Student: The target is the M10 family metallopeptidase C-terminal domain-containing protein from Synechococcus sp.

Target sequence: METVLSGGTGNDNFYLGSSGNRALGGDGNDVFNVGGEAGTNYLNGGAGVDQFWLVSGSKDLPAAKQFVMDFTPGEDKVGLRGYSFADLSFTQAGSDTLLTIASTAVGHFSNTSASALNNANNFAF

Starting nanobody, numbered sequentially along the chain: QVQLVESGGALVQPGGSLRLSCAASGFTSNKYSMRWYRQAPGKEREWVAGMNTRGSYLSYEDSVKGRFTISRDDARNTVYLQMNSLKPEDTAVYYCNVKSRFMYWGQGTQVTVSS

The two are predicted to dock like this:
Amino acid sequence: METVLSGGTGNDNFYLGSSGNRALGGDGNDVFNVGGEAGTNYLNGGAGVDQFWLVSGSKDLPAAKQFVMDFTPGEDKVGLRGYSFADLSFTQAGSDTLLTIASTAVGHFSNTSASALNNANNFAF
Amino acid sequence: QVQLVESGGALVQPGGSLRLSCAASGFTSNKYSMRWYRQAPGKEREWVAGMNTRGSYLSYEDSVKGRFTISRDDARNTVYLQMNSLKPEDTAVYYCNVKSRFMYWGQGTQVTVSS
Repeated sequence: METVLSGGTGNDNFYLGSSGNRALGGDGNDVFNVGGEAGTNYLNGGAGVDQFWLVSGSKDLPAAKQFVMDFTPGEDKVGLRGYSFADLSFTQAGSDTLLTIASTAVGHFSNTSASALNNANNFAF
Repeated sequence: QVQLVESGGALVQPGGSLRLSCAASGFTSNKYSMRWYRQAPGKEREWVAGMNTRGSYLSYEDSVKGRFTISRDDARNTVYLQMNSLKPEDTAVYYCNVKSRFMYWGQGTQVTVSS
């Protein structure tokens, strides 16, 4: 069963430790925190400057890659605690981009080009 | 109700130019990012160009860099794609995409580059 989490308006914080969730930030500057044991989740930032912490406080890679459905290059941020931009690999997969750290897929960015995503401006560490 | 209407698609010879327009209406906020995608027959849809909400970050697919330019007229809520030095491989339906709280898509405009 898919669980849908919605922030609505305002700046919201999501904590994602399981799998099969669809999290919708809505309006505002929202933060998505993915736990080290998390399976696949589907994340929509919505309007505003949103942060997708695919590697968060534990610094563990998630158990499965996370889907970021609406990333806006040059606006939203991907969070990768404990890593650096030099650790990242980007692969264009059709219209989407796969983000890999040390051969582990951590993020799948729907309808986002690798050339747009492959810029340090899009990341926080 | 939000509407995106693309226009400007045409049949053009290789080396020619076209300007596509995407008129956006029905938004309750004028803060949104804009993108162009294209889809050729039998191929996956691909990103062509994008612009963040403030217009300060522009991105282009490698095959169109130097030939295509994305721009925006905020007063008219219209996004443009200037396409120069067109090639047969640019033949596709071009889609405008706008992201705010939700992602909105237009119905597309056909560009055909053929001698």

Tutor: All the structures and binding outcomes here come from computer prediction, not measurement.

Student: What does Ser100→Leu do in the nanobody's CDR3?

Tutor: Predicted affinity decreases sharply. Ser100 makes a backbone-to-backbone hydrogen bond with the target's Ala47, while this candidate has no reliable binding pose. Leucine has the same backbone groups, so that contact alone doesn't explain the loss.

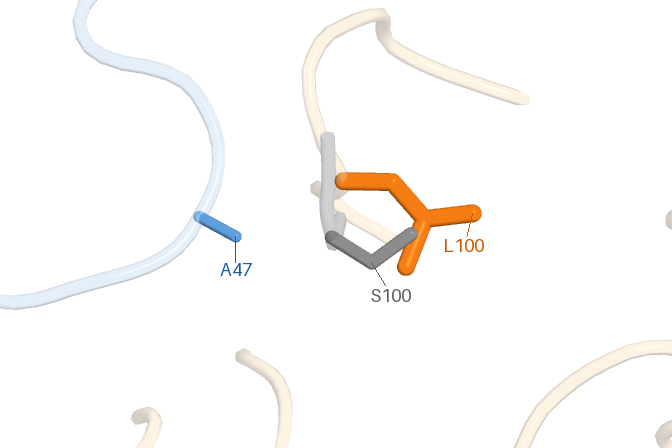
Ser100→Leu overlaid on the earlier pose near Ala47, with the old side chain gray, the new one orange and target residues blue. Only one of the repeated predictions is pictured each time, with dashes for its possible hydrogen bonds; some don't hold up in repeat predictions, and the text doesn't count them.

Student: And next door, Arg101→Ile?

Tutor: It is predicted to diminish binding greatly. Arg101 rests against the target's Gly8, Gly26 and Asp27, forming a salt bridge with the aspartate. Isoleucine has neither the reach nor the charge, which may be why no convincing complex emerges.

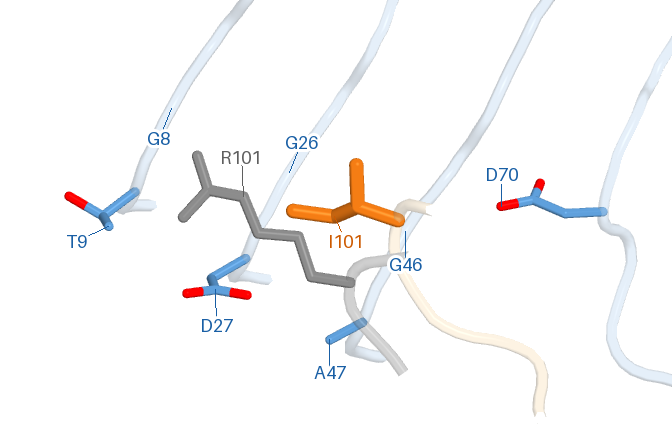
Arg101→Ile overlaid on the earlier pose, near target Gly8, Gly26 and Asp27.

Student: How about Tyr57→Ser in CDR2?

Tutor: Predicted affinity decreases steeply. Tyr57 lies against the target's Pro73 and Gly74 and hydrogen-bonds to the backbone of its Ala116. With serine the pose is uncertain, probably because a small side chain cannot replace the ring's broad surface.

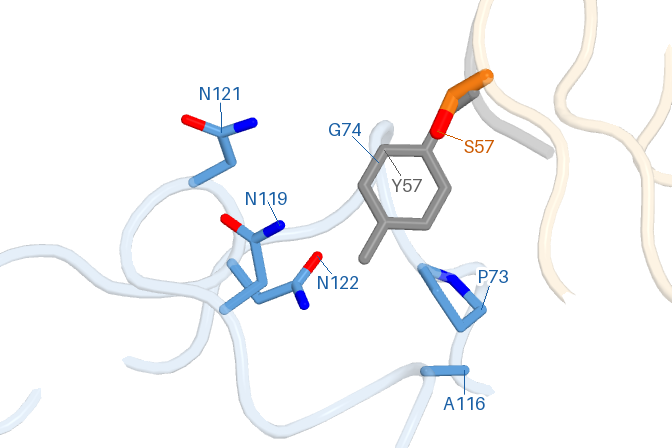
Tyr57→Ser overlaid on the earlier pose, near target Pro73, Gly74 and Ala116.

Student: What happens with Ser59→Thr, also in CDR2?

Tutor: Predicted affinity increases, and this candidate becomes the incumbent, the design that later substitutions build on. Both residues contact Ala116 in a target helix. Threonine's extra methyl group may fit more snugly against that small nonpolar side chain.

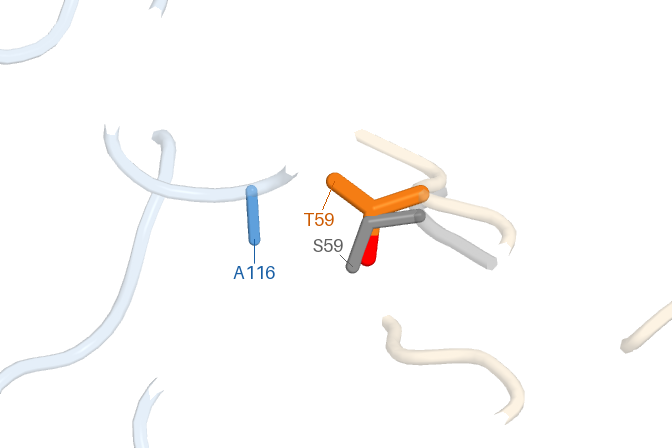
Ser59→Thr beside target Ala116.

Student: What about Lys99→Pro in CDR3?

Tutor: A large decrease in affinity is predicted, with no dependable pose. Lys99 nestles against the target's Gly46 and Asp70, hydrogen-bonds to their backbones and to Thr72, and forms a salt bridge with Asp76. Proline has no amino group to supply this network, and it also constrains the loop.

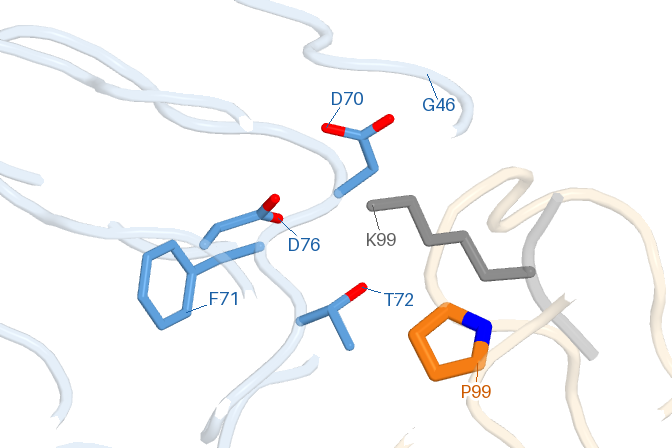
Lys99→Pro overlaid on the earlier pose, near target Gly46, Asp70, Thr72 and Asp76.

Student: Suppose Ser33→Ala and Met34→Ala in CDR1 are combined with Arg54→Lys in CDR2 and Ser100→Leu.

Tutor: Together they are predicted to boost binding, and all four enter the incumbent. Binder residue 33 only grazes the target's Thr72 before and after, while 34 and 54 make no lasting contact. Leu100 brushes the target's Gly46 and Ala47 without serine's backbone bond, and the binder's Lys99 gains a salt bridge to target Asp70.

That bridge may help, but no single substitution can take the credit. Leu100 was costly in the starting design, so its effect seems to depend on its surroundings.

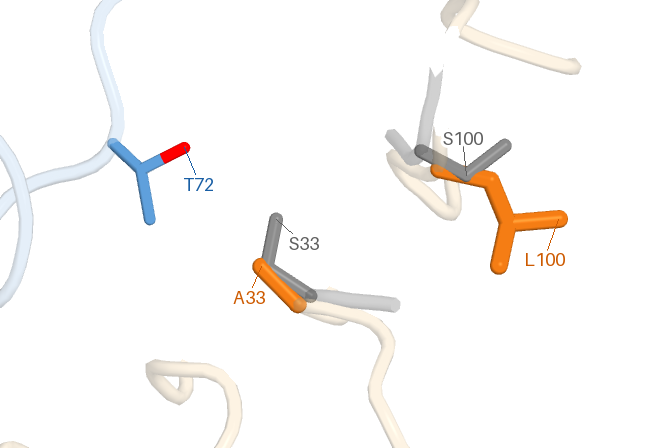
Ser100→Leu and Ser33→Ala, with target Thr72.

Student: How does Tyr57→Arg fare?

Tutor: Predicted affinity decreases greatly. In the incumbent, Tyr57 covers the target's Pro73, Gly74 and Asn119, with hydrogen bonds to Asn122 and the Ala116 backbone. Arginine yields no trustworthy pose, suggesting that length and hydrogen-bond donors cannot stand in for a ring here.

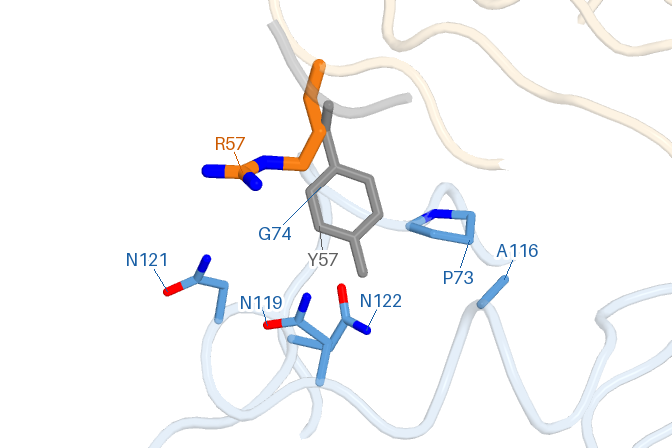
Tyr57→Arg near target Pro73, Gly74, Ala116, Asn119 and Asn122.

Student: And Ala33→Pro, Ser56→Asp, Thr59→Ser and Leu100→Glu together?

Tutor: The set is predicted to diminish binding substantially. Pro33 presses more closely on the target's Thr72, Asp56 stays clear of the target as serine did, Ser59 still meets Ala116, and Glu100, like leucine, only skims Gly46 and Ala47. The binder's Tyr60 even gains a backbone hydrogen bond to target Ser115.

These contacts don't account for the decline. Adding negative charge near an acidic surface could contribute, as could undoing the helpful Thr59.

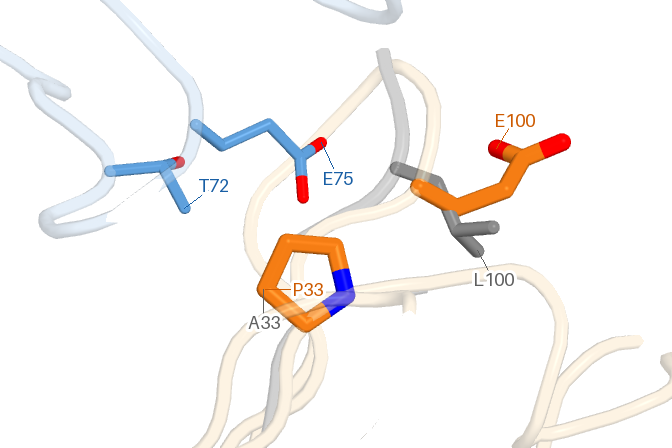
Leu100→Glu and Ala33→Pro, with target Thr72 and Glu75.

Student: What does Tyr57→Phe do?

Tutor: It is predicted to boost binding, so Phe57 joins the incumbent. Removing the hydroxyl costs the hydrogen bonds to the target's Ala116 and Asn122, but the ring stays on Pro73, Gly74 and Asn119 and now reaches Asn121. Ring packing seems to matter more than those bonds.

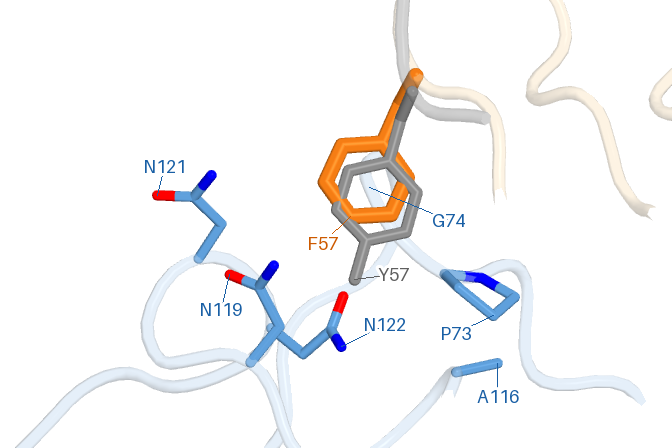
Tyr57→Phe among target Pro73, Gly74, Ala116, Asn119, Asn121 and Asn122.

Student: And Phe57→Thr?

Tutor: Predicted affinity decreases markedly. Threonine keeps contact with the target's Gly74 but loses Pro73, Asn119 and Asn121. As with serine, it appears too small to span the patch.

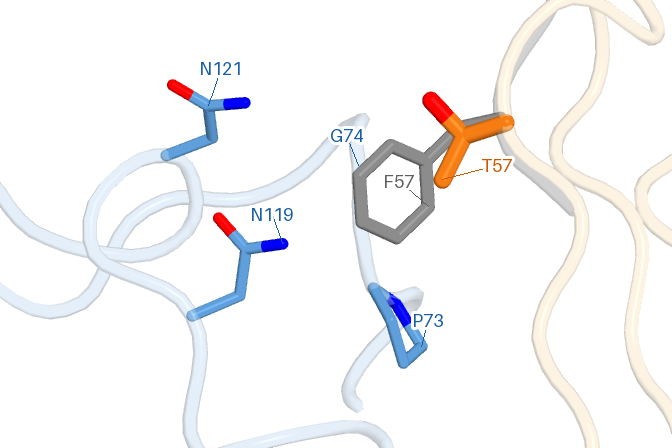
Phe57→Thr near target Pro73, Gly74, Asn119 and Asn121.

Student: What comes of Ala33→Gly, Arg35→Met, Thr53→Val and Phe57→Tyr?

Tutor: Predicted affinity decreases heavily, and no pose is convincing. In the incumbent, Arg35 of CDR1 hydrogen-bonds to the target's Phe71 backbone, and Thr53 of CDR2 bonds to Glu75 through both backbone and side chain. Methionine and valine lack the polar groups for those side-chain bonds. Glycine may loosen CDR1 near target Thr72, and tyrosine reverses an earlier gain, so the blame can't be assigned.

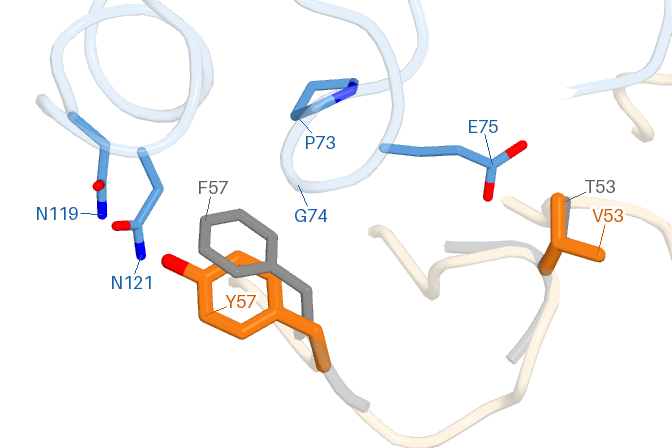
Phe57→Tyr and Thr53→Val overlaid on the earlier pose, near target Pro73, Gly74 and Glu75.

Student: How about Lys99→Tyr?

Tutor: It is predicted to diminish binding severely, leaving the pose in doubt. Lys99 now pairs with the target's Asp70 and Asp76 while keeping its hydrogen bonds. Tyrosine can donate a hydrogen bond but carries no charge. With the proline result, this suggests the site needs a flexible, positive side chain.

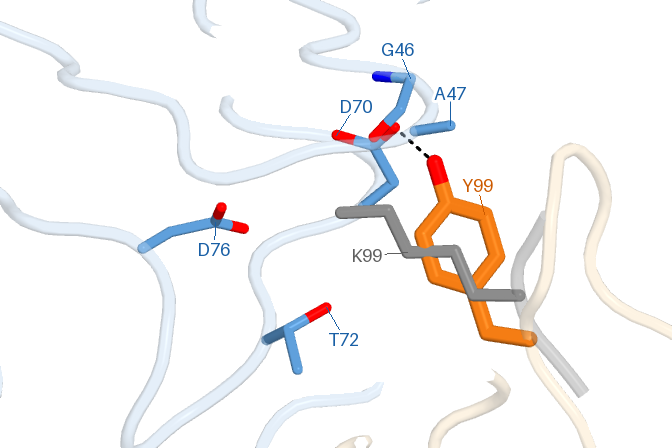
Lys99→Tyr near target Gly46, Asp70, Thr72 and Asp76.

Student: What about Thr53→Tyr, Lys54→Leu, Thr59→His and Leu100→Ile?

Tutor: This combination is predicted to diminish binding considerably. Tyr53 keeps the backbone bond to the target's Glu75 but trades the side-chain bond for packing, and Leu54 loses lysine's glancing contact with that glutamate. His59 retains target Ala116 and adds packing and a hydrogen bond with Ser115. Ile100 preserves the backbone bond to target Ala47, which Leu100 makes in the present incumbent, and the binder's Arg35 gains a bond to the target's Asn111 backbone.

Poorer polar pairing with Glu75 might outweigh these additions, though no substitution is isolated.

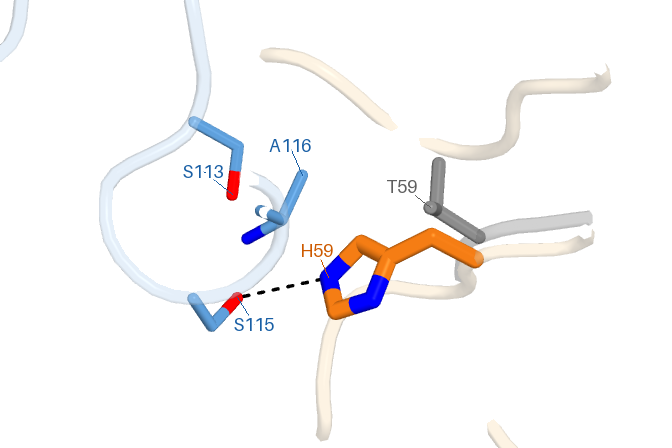
Thr59→His near target Ser113, Ser115 and Ala116.

Student: And Ala33→Gly, Arg35→Leu, Lys99→Thr and Arg101→Tyr?

Tutor: Predicted affinity decreases drastically, with no credible complex. Ala33 has little contact to lose, but the other substitutions remove the positive side chains that engage the target's Phe71 backbone, Asp70, Asp76 and Asp27. That collective loss is a likely cause.

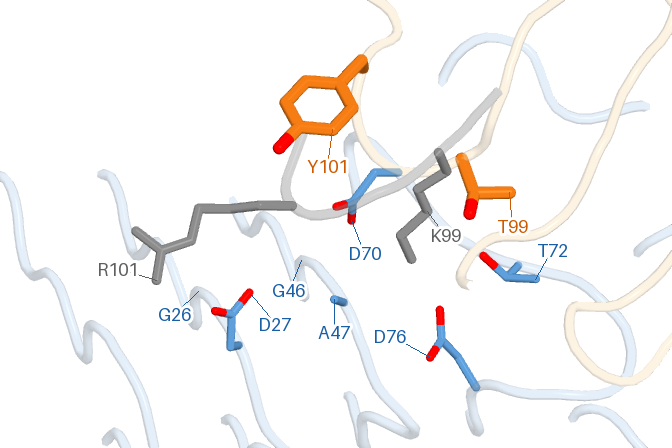
Lys99→Thr and Arg101→Tyr overlaid on the earlier pose, near target Asp27, Asp70 and Asp76.

Student: What does Asn52→Leu do in CDR2?

Tutor: A steep decrease in affinity is predicted. Asn52 hydrogen-bonds to the target's Gly74 backbone. Leucine is similar in size but has no side-chain amide, and the pose becomes unreliable, so polarity probably matters here.

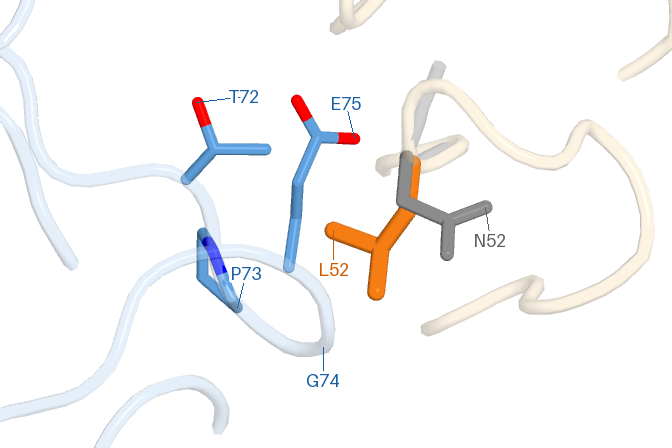
Asn52→Leu overlaid on the earlier pose, near target Pro73, Gly74 and Glu75.

Student: And Arg35→Tyr?

Tutor: It is predicted to diminish binding strongly. Tyrosine hydrogen-bonds to the target's Thr72 in place of the Phe71 backbone, while the binder's framework residue Trp47 loses its packing on target Pro73 and Thr112. The rigid ring may disturb the neighboring fit, at a cost the new bond doesn't repay.

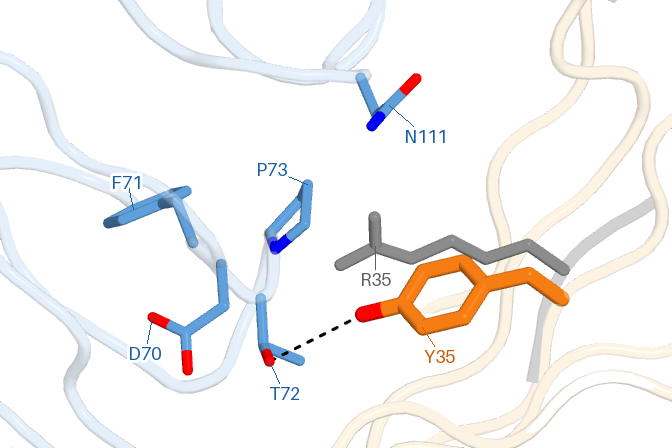
Arg35→Tyr near target Phe71, Thr72 and Pro73.

Student: How does Arg101→His compare?

Tutor: Predicted affinity decreases, though less than with the other losses. Histidine replaces the salt bridge to the target's Asp27 with a hydrogen bond and no longer rests on Gly26. The binder's Leu100 also loses its backbone bond to target Ala47. A shorter, mostly neutral donor seems to do only part of arginine's job.

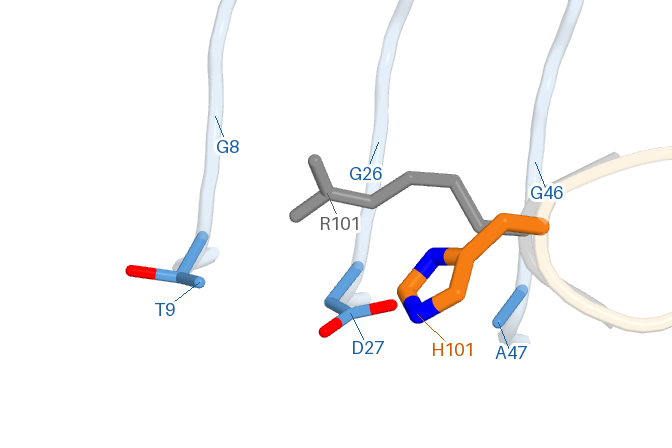
Arg101→His near target Gly26, Asp27 and Ala47.

Student: What about Asn52→Glu, Thr59→Val, Leu100→Phe and Arg101→Tyr?

Tutor: Predicted affinity decreases sharply, and the placement on the target is uncertain. Glu52 cannot donate asparagine's hydrogen bond to the target's Gly74, and Tyr101 cannot form a salt bridge with Asp27. Val59 removes a hydroxyl beside target Ala116, and Phe100 adds bulk near Ala47. The changes at 52 and 101 are plausible culprits given the single substitutions there, but the effects can't be separated.

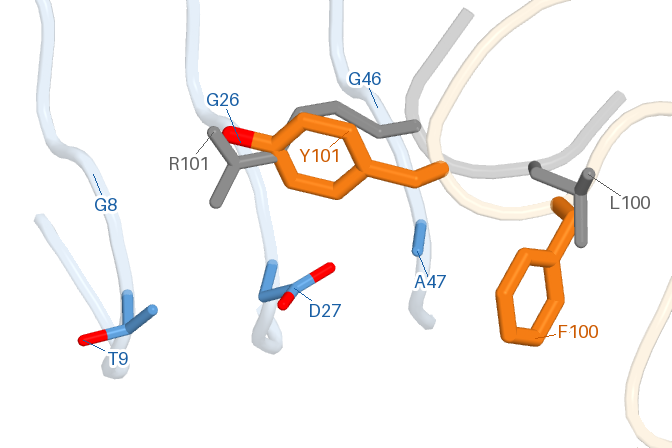
Arg101→Tyr and Leu100→Phe near target Gly26, Asp27, Gly46 and Ala47.

Student: Which design comes out best overall?

Tutor: The incumbent carrying Ser33→Ala, Met34→Ala, Arg54→Lys, Tyr57→Phe, Ser59→Thr and Ser100→Leu. Its predicted affinity is far higher than the starting design's, although the modelled interface is only moderately confident.

Final sequence: QVQLVESGGALVQPGGSLRLSCAASGFTSNKYAARWYRQAPGKEREWVAGMNTKGSFLTYEDSVKGRFTISRDDARNTVYLQMNSLKPEDTAVYYCNVKLRFMYWGQGTQVTVSS

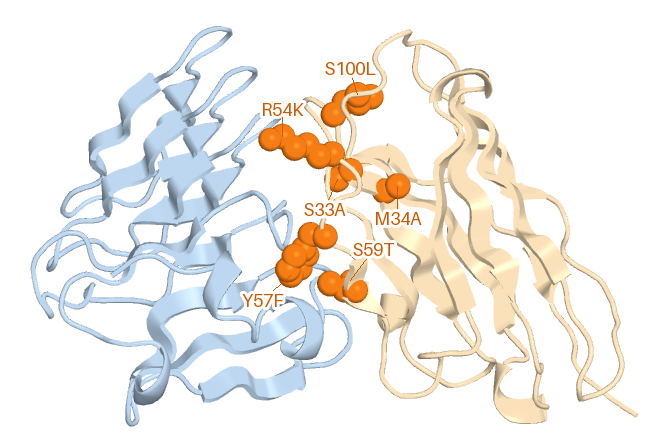
The whole final complex, with the target pale blue, the binder pale orange and the side chains that differ from the start as orange spheres.

Student: So what does this target want from a binder?

Tutor: The predictions favor positive side chains facing its acidic loops: Lys99 for the target's Asp70 and Asp76, and Arg101 for Asp27. They favor hydrogen-bond donors along the target's Phe71 to Glu75 stretch, supplied by Arg35, Asn52 and probably Thr53. Binder position 57 does best with an aromatic ring over target Pro73 and Gly74, phenylalanine ahead of tyrosine, and position 59 suits threonine against Ala116.

The binder's Tyr37, Trp47 and Trp105 also pack around target Asn111, Arg45 bonds through its backbone to Ser95, and Met103 rests on Asp70, though none of these is varied. Position 100 depends on context.

The predictions argue against removing the charge at 99 or 101, losing the ring at 57, making 52 nonpolar or putting tyrosine at 35. Extra hydrogen bonds seem a poor trade when they cost a salt bridge or close packing.